The binder covers a patch of helix and loop on a dihydrofolate reductase (DHFR) domain-containing protein from an unclassified Flavobacterium. The surface mixes prolines and other hydrophobic residues with polar and acidic side chains. Every structure and binding effect here is a model's prediction, plausible perhaps, but never measured.

Target sequence, possibly one domain of the protein: MKVVLIANLSANGKVLLADNPSTQEAPQEALGYFVEQANLNGNLILGRKTYEVMQQFPGGLKAFFPNVEIVLMSHSKISVEGFTVVNNPEEAINYLSEKGFKEIIVGGGVQVYNEFLDRELVTDVYFNFVPMIIGNGGIIGNSDELNTKFKIADNKLLTKNIAQIHLVKI

Starting minibinder, 83 residues: MKVLEIFKFARELGEIFKNQDVVELVDEVVKDRGVSDDFTAEELEKAIEDLEERVRERQGEEGIRINKLLFTWLKNMLEQFKQ

Predicted starting complex, target first:
């Protein structure tokens, strides 16, 4: 099972998460890559906050992911119509594995990224670096005990201004 | 979703990402092609291709990459419209 973490980051490593579309700082090409990968794999794991932000874009979440098995992570016992809700990373992986997926996409936000990393569940990381330095934003890897090693499998420019690095767990 | 709403939302994506060229080009395609809710799937597809070509002409192949979310979204809308 591949567990693929995709994150859009500032150059100084802050997760680019907007409160609504009008404050969006992640550029189209990085968001488009994320949407494309989820659609190609047919699945996506999202945290509740990221879900709420994407619902505010034109056409809502389903307009971007019409044929994608979306799993929402929430520690609250909530029901969201049309979506599977789980409360931990292993539950999300088990659900998608039982559906026959061999590669799953972890779409954030920050808490979801860190929960997967803290449990040593991530096999692949794609970081898309946007050329900005910002003070606000969450940090991937905020547990003192976290010390996971990766090797660089690939790097490329998505555009002139967005650098992508692909990491594979050692 | 109706055809006019699709182009309204495409225009809104241009505004969200502060791409004035996209906003103008969407308006031009709507006008030049007579975009309406009576469009067939073929007419919608050609209007989307026209927008893509205008973006390429104004911003080059880099413009296509910069607007990847917009064009991914439009392709999703076209596919749903065909259903």
């Amino acid at each position: 099972m591949k567990v693929v973490l995709i994150a859009n980051l500032s150059a100084n490593g802050k997760v680019l998460l907007a409160d609504n579309p009008s404050t969006q700082e992640a550029p189209q090409e990085a968001l488009g890559y994320f949407v494309e990968q989820a659609n190609l794999n047919g699945n996506l794991i999202l945290g509740r906050k990221t879900y709420e932000v994407m619902q505010q874009f034109p056409g809502g979440l389903k307009a971007f992911f019409p044929n994608v098995e979306i799993v929402l992570m929430s520690h609250s016992k909530i029901s969201v119509e049309g979506f599977t809700v789980v409360n931990n990373p292993e539950e999300a992986i088990n659900y998608l594995s039982e559906k026959g997926f061999k590669e799953i996409i972890v779409g954030g936000g920050v808490q979801v990224y860190n929960e997967f990393l803290d449990r040593e569940l991530v096999t692949d990381v794609y970081f898309n670096f946007v050329p900005m330095i910002i003070g606000n934003g969450g940090i991937i890897g905020n547990s003192d005990e976290l010390n996971t090693k990766f090797k660089i499998a690939d790097n490329k420019l998505l555009t002139k201004n967005i650098a992508q690095i692909h990491l594979v767990k050692i | 979703m109706k055809v006019l709403e699709i182009f309204k939302f495409a225009r809104e994506l241009g505004e969200i990402f502060k791409n004035q060229d996209v906003v103008e080009l969407v308006d031009e395609v709507v006008k030049d092609r007579g975009v309406s809710d009576d469009f067939t799937a073929e007419e919608l597809e050609k209007a989307i291709e026209d927008l893509e070509e205008r973006v390429r002409e104004r911003q080059g192949e880099e413009g296509i990459r910069i607007n990847k979310l917009l064009f991914t979204w439009l392709k999703n809308m076209l596919e749903q419209f065909k259903q």

The binder's first helix lays Phe9, Leu13, Ile16 and Phe17 across the target, mainly around its Phe57–Gly59 loop. The binder's fourth helix runs from the target's Gln28 and Glu36 to its Ala63, Phe64 and Pro66. All replacements are in the binder, and each round starts from the running best.

## Round 1: F9W+I66V

With F9W+I66V, predicted binding moves in no clear direction. Trp9 covers the target's Pro58 and Gly59 just as Phe9 does, so the larger ring finds no new partner. The binder's Ile66 only grazes the target's Gln28 and Glu29, while Val66 rests against its Thr159. The starting design remains the running best.

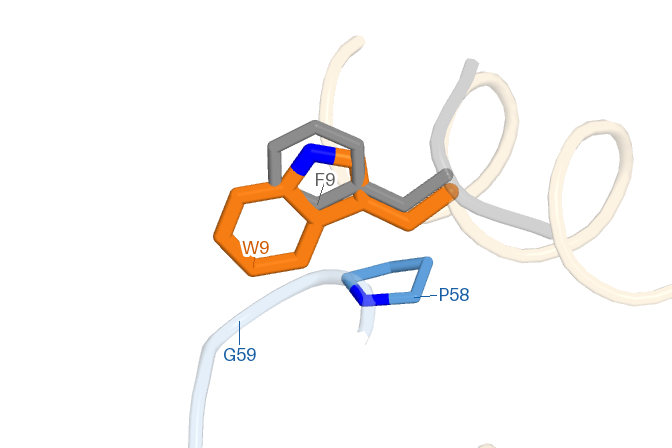
F9W beside the target's Pro58 and Gly59, with the old side chain in gray, the new one in orange and target residues in blue. These views use one predicted model apiece and draw its polar contacts as dashes; the text follows the consensus of the predictions, so the two can differ.

## Round 2: E12W+L70Y

E12W+L70Y makes predicted binding much weaker, and the pair is dropped. Beforehand, the binder's Glu12 just brushes the target's Pro58, and its Leu70 makes a backbone hydrogen bond to the target's Gln28. With both aromatics present, the binder cannot be placed reliably. Either ring might be too bulky, but their effects cannot be separated.

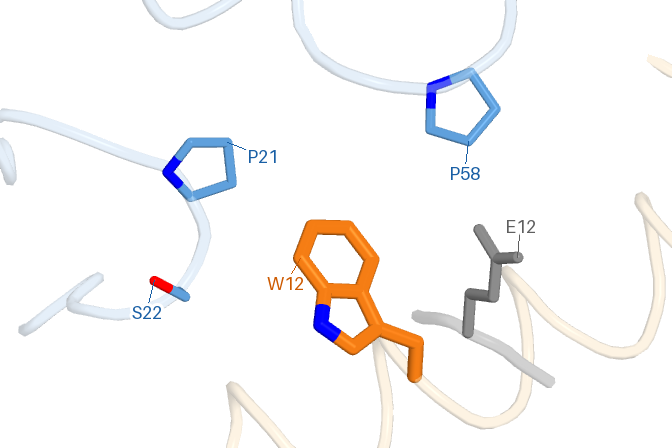
E12W with the target's Pro21, Ser22 and Pro58.

## Round 3: F9L

F9L seems to enhance predicted affinity and gives a new running best. Leu9 keeps the contact with the target's Pro58 but leaves Gly59 in this model, while the binder's Phe17 gains the target's Pro27. Perhaps a compact aliphatic side chain lets the first helix settle more comfortably against the loop.

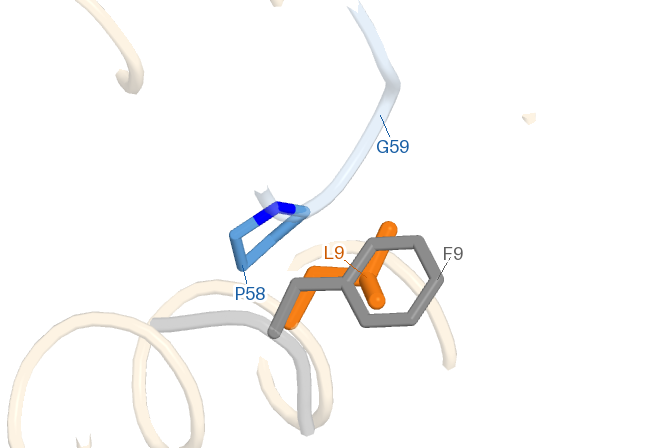
F9L with the target's Pro58 and Gly59.

## Round 4: N19L

For N19L, the predicted direction of binding is downward, so Asn19 stays. In this binder loop, asparagine and leucine alike merely skim the target's Gln28. Elsewhere, the binder's Arg65 reaches the target's Thr159, and the backbone of its Ile66 hydrogen-bonds to Gln28. These gains do not explain the decline; leucine may simply suit the loop less well.

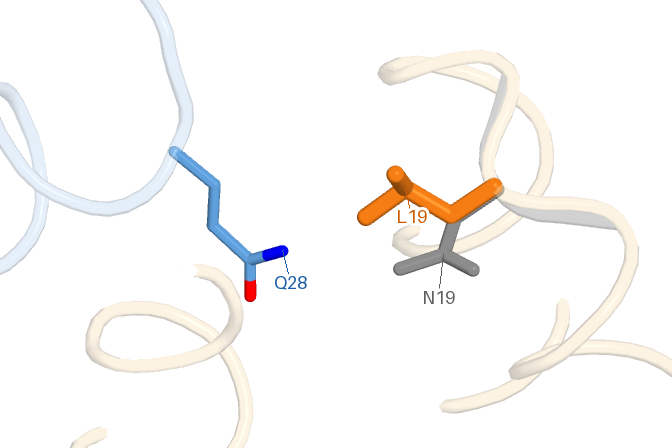
N19L near the target's Gln28.

## Round 5: K68L

K68L makes binding little different in the prediction and is not kept. The binder's Lys68 forms a salt bridge with the target's Glu36, whereas Leu68 lies against that glutamate and Gly32. The binder's Asn19 and Ile66 gain hydrogen bonds to the target's Gln28, though its Leu69 stops packing there. The salt bridge looks dispensable, perhaps because the new contacts compensate.

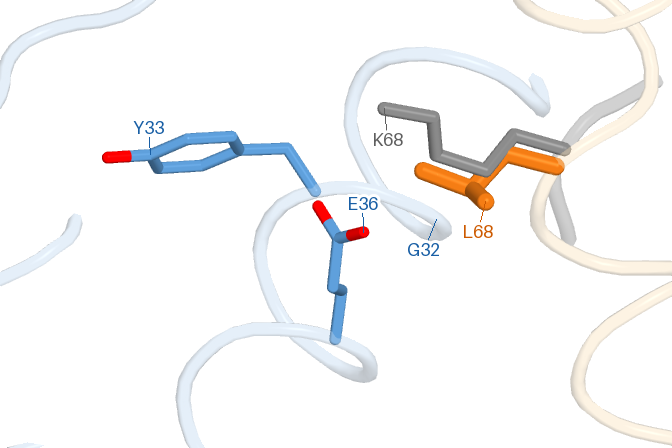
K68L with the target's Gly32, Tyr33 and Glu36.

## Round 6: N67G

N67G seems to diminish computed affinity and is discarded. The binder's Asn67 both leans on the target's Gln28 and hydrogen-bonds to it, while glycine hardly reaches it. The first helix also loses contact with the target's Pro21, Gln24 and Phe57, despite a new salt bridge from the binder's Lys18 to the target's Glu25. The asparagine probably helps position more than its own helix.

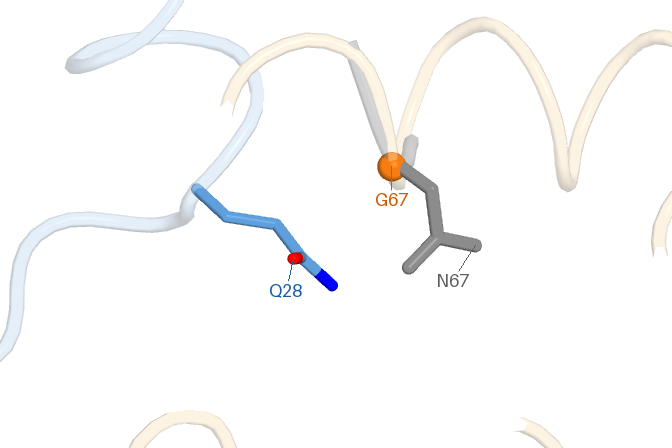
N67G beside the target's Gln28.

## Round 7: L9M+L13G

L9M+L13G sends predicted binding sharply downward, and both leucines stay. They sit a helical turn apart, each against the target's Pro58, and once they are replaced the model finds no convincing placement for the binder. Glycine removes a hydrophobic side chain and tends to destabilize helices, making it the likelier cause, but the methionine is not tested alone.

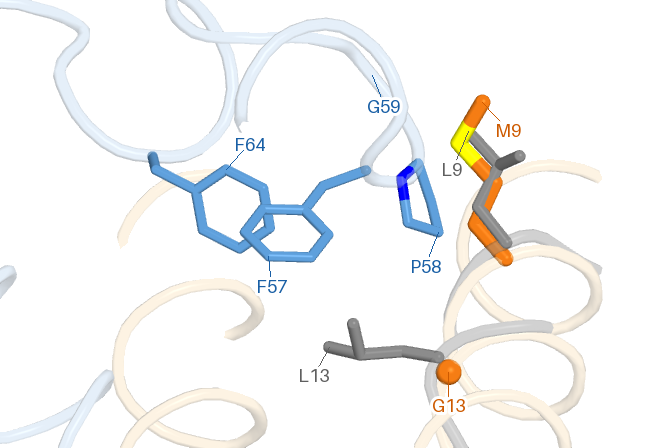
L9M+L13G with the target's Phe57, Pro58, Gly59 and Phe64.

## Round 8: E12I

E12I makes modelled binding weaker and is set aside. In the running best, the binder's Glu12 rests against the target's Pro58, and isoleucine does the same without finding another partner. The contacts offer no explanation, though a charged side chain may be preferable if this position remains partly in solvent.

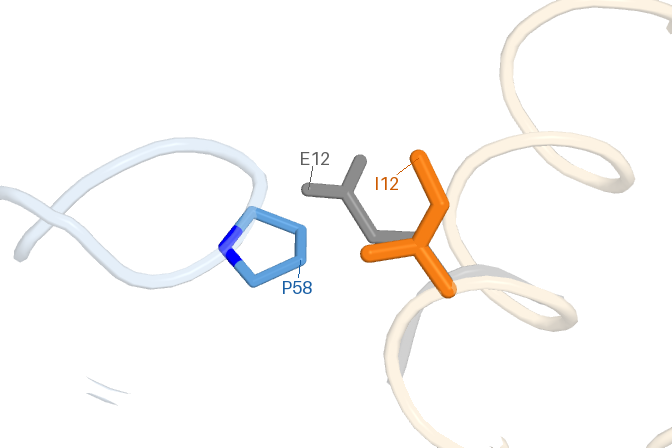
E12I beside the target's Pro58.

## Round 9: E12L

E12L seems to lower predicted affinity, so Glu12 remains. Leu12 also meets the target's Pro58, and the binder's Lys68 and Gln80 pick up the target's Glu29 and Pro66, respectively. Leucine is a good helix former, so isoleucine's branching near the backbone is unlikely to be the whole story. The position appears to prefer glutamate to a purely hydrophobic side chain.

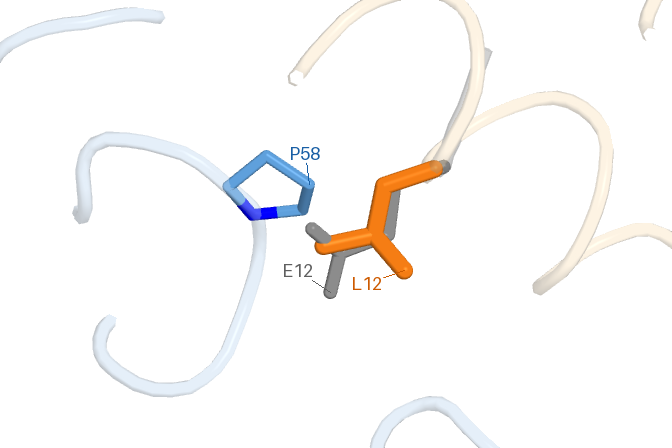
E12L beside the target's Pro58.

## Round 10: N76L

With N76L, predicted binding moves upward, and this design becomes the running best. The binder's Asn76 hydrogen-bonds to the backbone of the target's Ala63 and Phe64 and touches its Pro66. Leucine gives up those bonds and reaches the target's Asn39. Along the same helix, the binder's Lys68 gains the target's Glu29, and its Leu69 gains a backbone hydrogen bond to Gln28. A nonpolar side chain may seat this helix better, although the first helix sheds some contact.

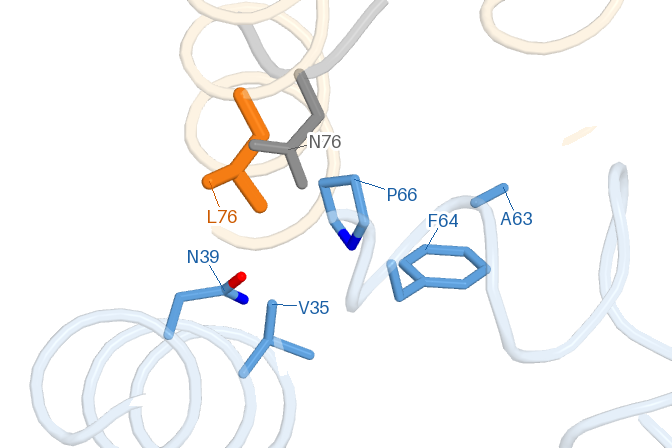
N76L among the target's Val35, Asn39, Ala63, Phe64 and Pro66.

## Round 11: L69I

L69I makes predicted binding far weaker and is not carried forward. The binder's Leu69 nestles among the target's Gln28, Leu31, Gly32, Val35 and Phe64. Isoleucine loses Gly32 and Val35, along with the backbone hydrogen bond to Gln28. Since the two residues are isomers, shape is the likely issue: a branch next to the backbone seems to fit this site poorly.

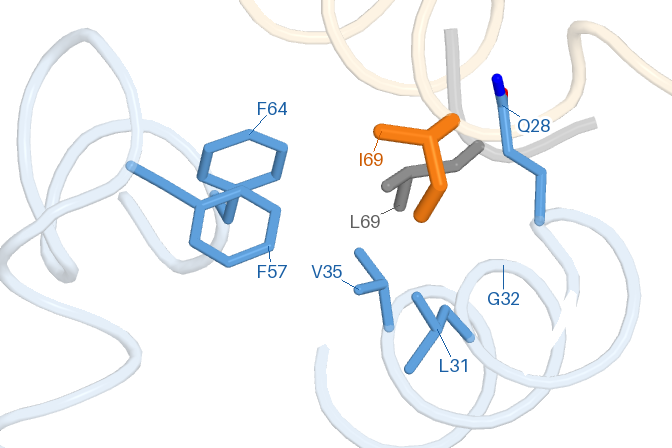
L69I among the target's Gln28, Leu31, Gly32, Val35, Phe57 and Phe64.

## Round 12: I16L+E62Q

I16L+E62Q seems to leave predicted affinity intact, and the running best is unchanged. Leu16 keeps the target's Pro21 and trades its Pro58 for Phe57. Gln62 removes a negative charge from near the target's Glu29 but forms no lasting contact. Relieving that possible repulsion brings no net benefit, at least in this pairing.

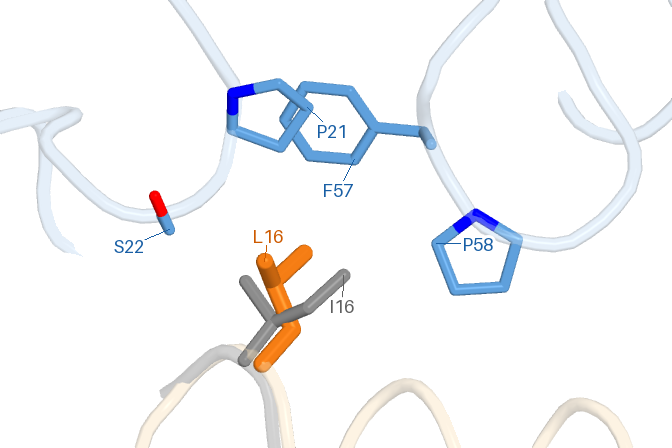
I16L with the target's Pro21, Ser22, Phe57 and Pro58.

## Round 13: L13W+T72H

For L13W+T72H, the computed direction of binding is steeply downward, and neither is kept. Trp13 retains leucine's contacts with the target's Pro58 and Phe64 and adds Phe57. The binder's Thr72 touches the target's Glu36, whereas His72 touches its Val35. Meanwhile, the binder's Trp73 loses the target's Phe64. Crowding around that phenylalanine is a plausible reading, though either replacement could be responsible.

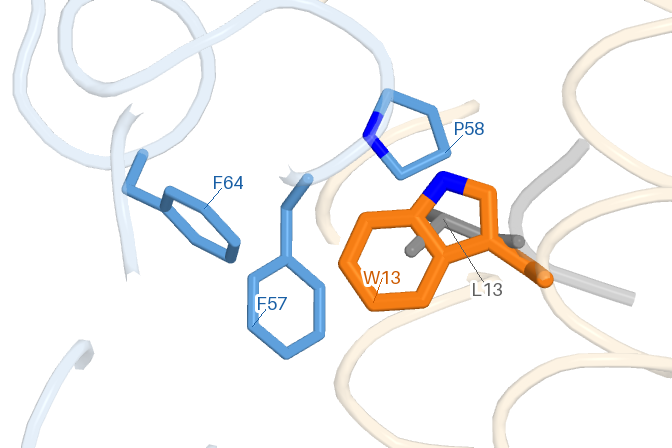
L13W with the target's Phe57, Pro58 and Phe64.

## Round 14: L76H

L76H makes binding weaker in the model, so Leu76 stays. Histidine leaves the target's Asn39, hydrogen-bonds to its Ala63 backbone and touches its Pro66, much as asparagine does. The binder's Lys68 loses the target's Glu29 and Gly32, and its Leu69 loses the bond to Gln28. A polar group here may shift the helix away from its more favorable seat.

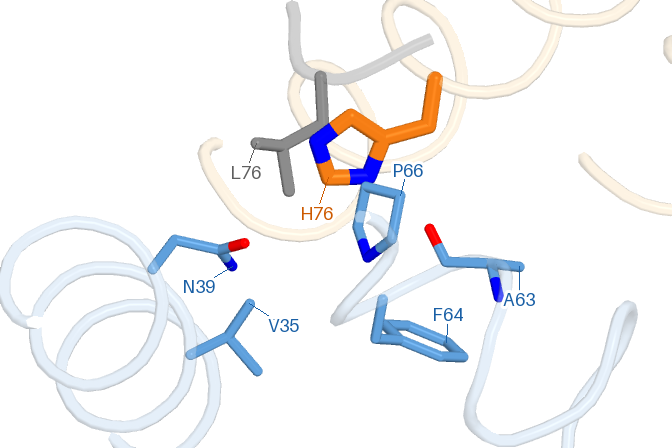
L76H among the target's Val35, Asn39, Ala63, Phe64 and Pro66.

## Round 15: F39I+W73M

F39I+W73M seems to enhance predicted affinity, and both enter the running best. Binder position 39 lies in a loop and has no persistent target contact with either residue. Met73 gives up tryptophan's hydrogen bond to the backbone of the target's Ala63 but still lies against Ala63 and Phe64. The binder's Met77 gains the target's Pro66, and its Gln80 hydrogen-bonds to the target's Asn67. Flexible methionine may let this end of the helix approach more closely, but an indirect effect of Ile39 cannot be excluded.

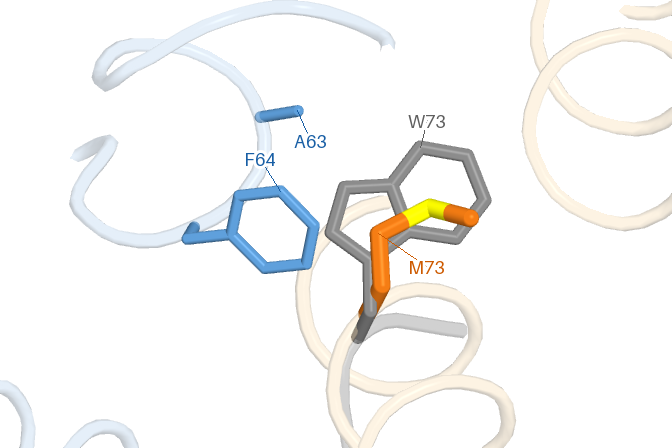
W73M with the target's Ala63 and Phe64.

## Round 16: L9F

L9F turns predicted binding downward, and Leu9 is retained. Leucine now touches the target's Pro58 and Gly59, while the restored phenylalanine touches its Pro58 and Phe64. The neighboring binder residue Leu13 loses both of those latter partners, suggesting that the ring displaces it. This agrees with round 3 in a different background.

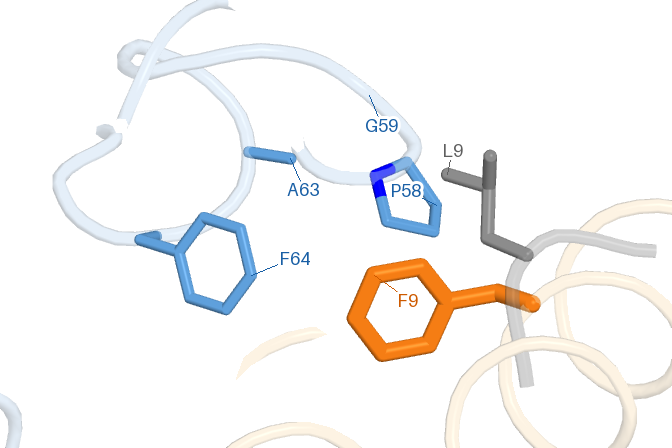
L9F with the target's Pro58, Gly59, Ala63 and Phe64.

## Round 17: L76N

L76N makes predicted binding weaker, so Leu76 is kept. Leucine here spans the target's Asn39, Phe64 and Pro66; asparagine retains only Pro66 and hydrogen-bonds to the Ala63 backbone. The binder's Ile66 and Leu69 both lose their backbone bonds to the target's Gln28. As with histidine, a local hydrogen bond seems to come at the expense of contacts farther along the helix.

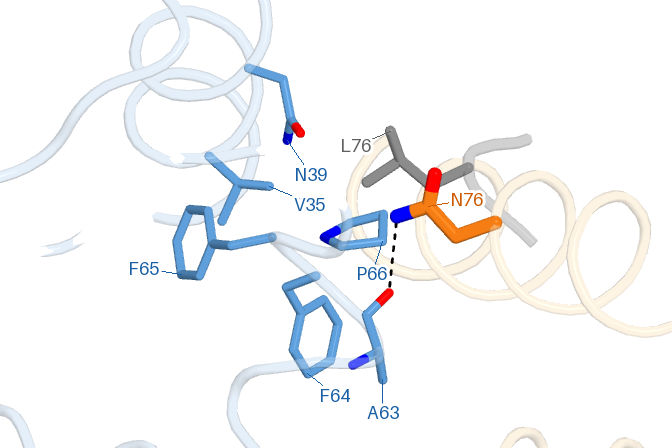
L76N among the target's Val35, Asn39, Ala63, Phe64, Phe65 and Pro66.

## What the target wants

The best design overall comes from round 15 and carries F9L+F39I+W73M+N76L. It is predicted to bind far better than the start, with a confidently modelled interface.

Final sequence: MKVLEIFKLARELGEIFKNQDVVELVDEVVKDRGVSDDITAEELEKAIEDLEERVRERQGEEGIRINKLLFTMLKLMLEQFKQ

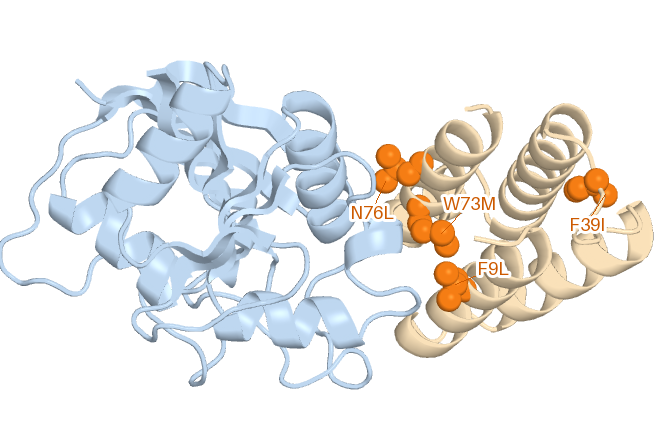
The final complex, with the target in pale blue, the binder in pale orange and the side chains that differ from the start as orange spheres.

The predictions favor hydrophobic side chains of moderate size and well-matched shape. On the binder's first helix, Leu9 and Leu13 cover the target's Pro58, with Ile16 and Phe17 extending the patch toward its Pro21, Leu31 and Phe57. On the fourth, they favor Leu69 against the target's Leu31, Val35 and Phe64, and Leu76 between its Asn39, Phe64 and Pro66. Met73 fits beside the target's Ala63 and Phe64, though its benefit is seen only together with Ile39.

The main polar anchor appears to be the target's Gln28, which hydrogen-bonds to the binder's Asn67 and to the backbone of its Ile66, Leu69 and Leu70. The predictions also favor keeping the binder's Glu12 and Asn19, while its position 68 accepts lysine or leucine.

They disfavor isoleucine at binder position 69, glycine at 67, phenylalanine at 9, aliphatic residues at 12, and asparagine or histidine at 76. Glycine or tryptophan at 13 also warrants caution, although each is tried only in a pair.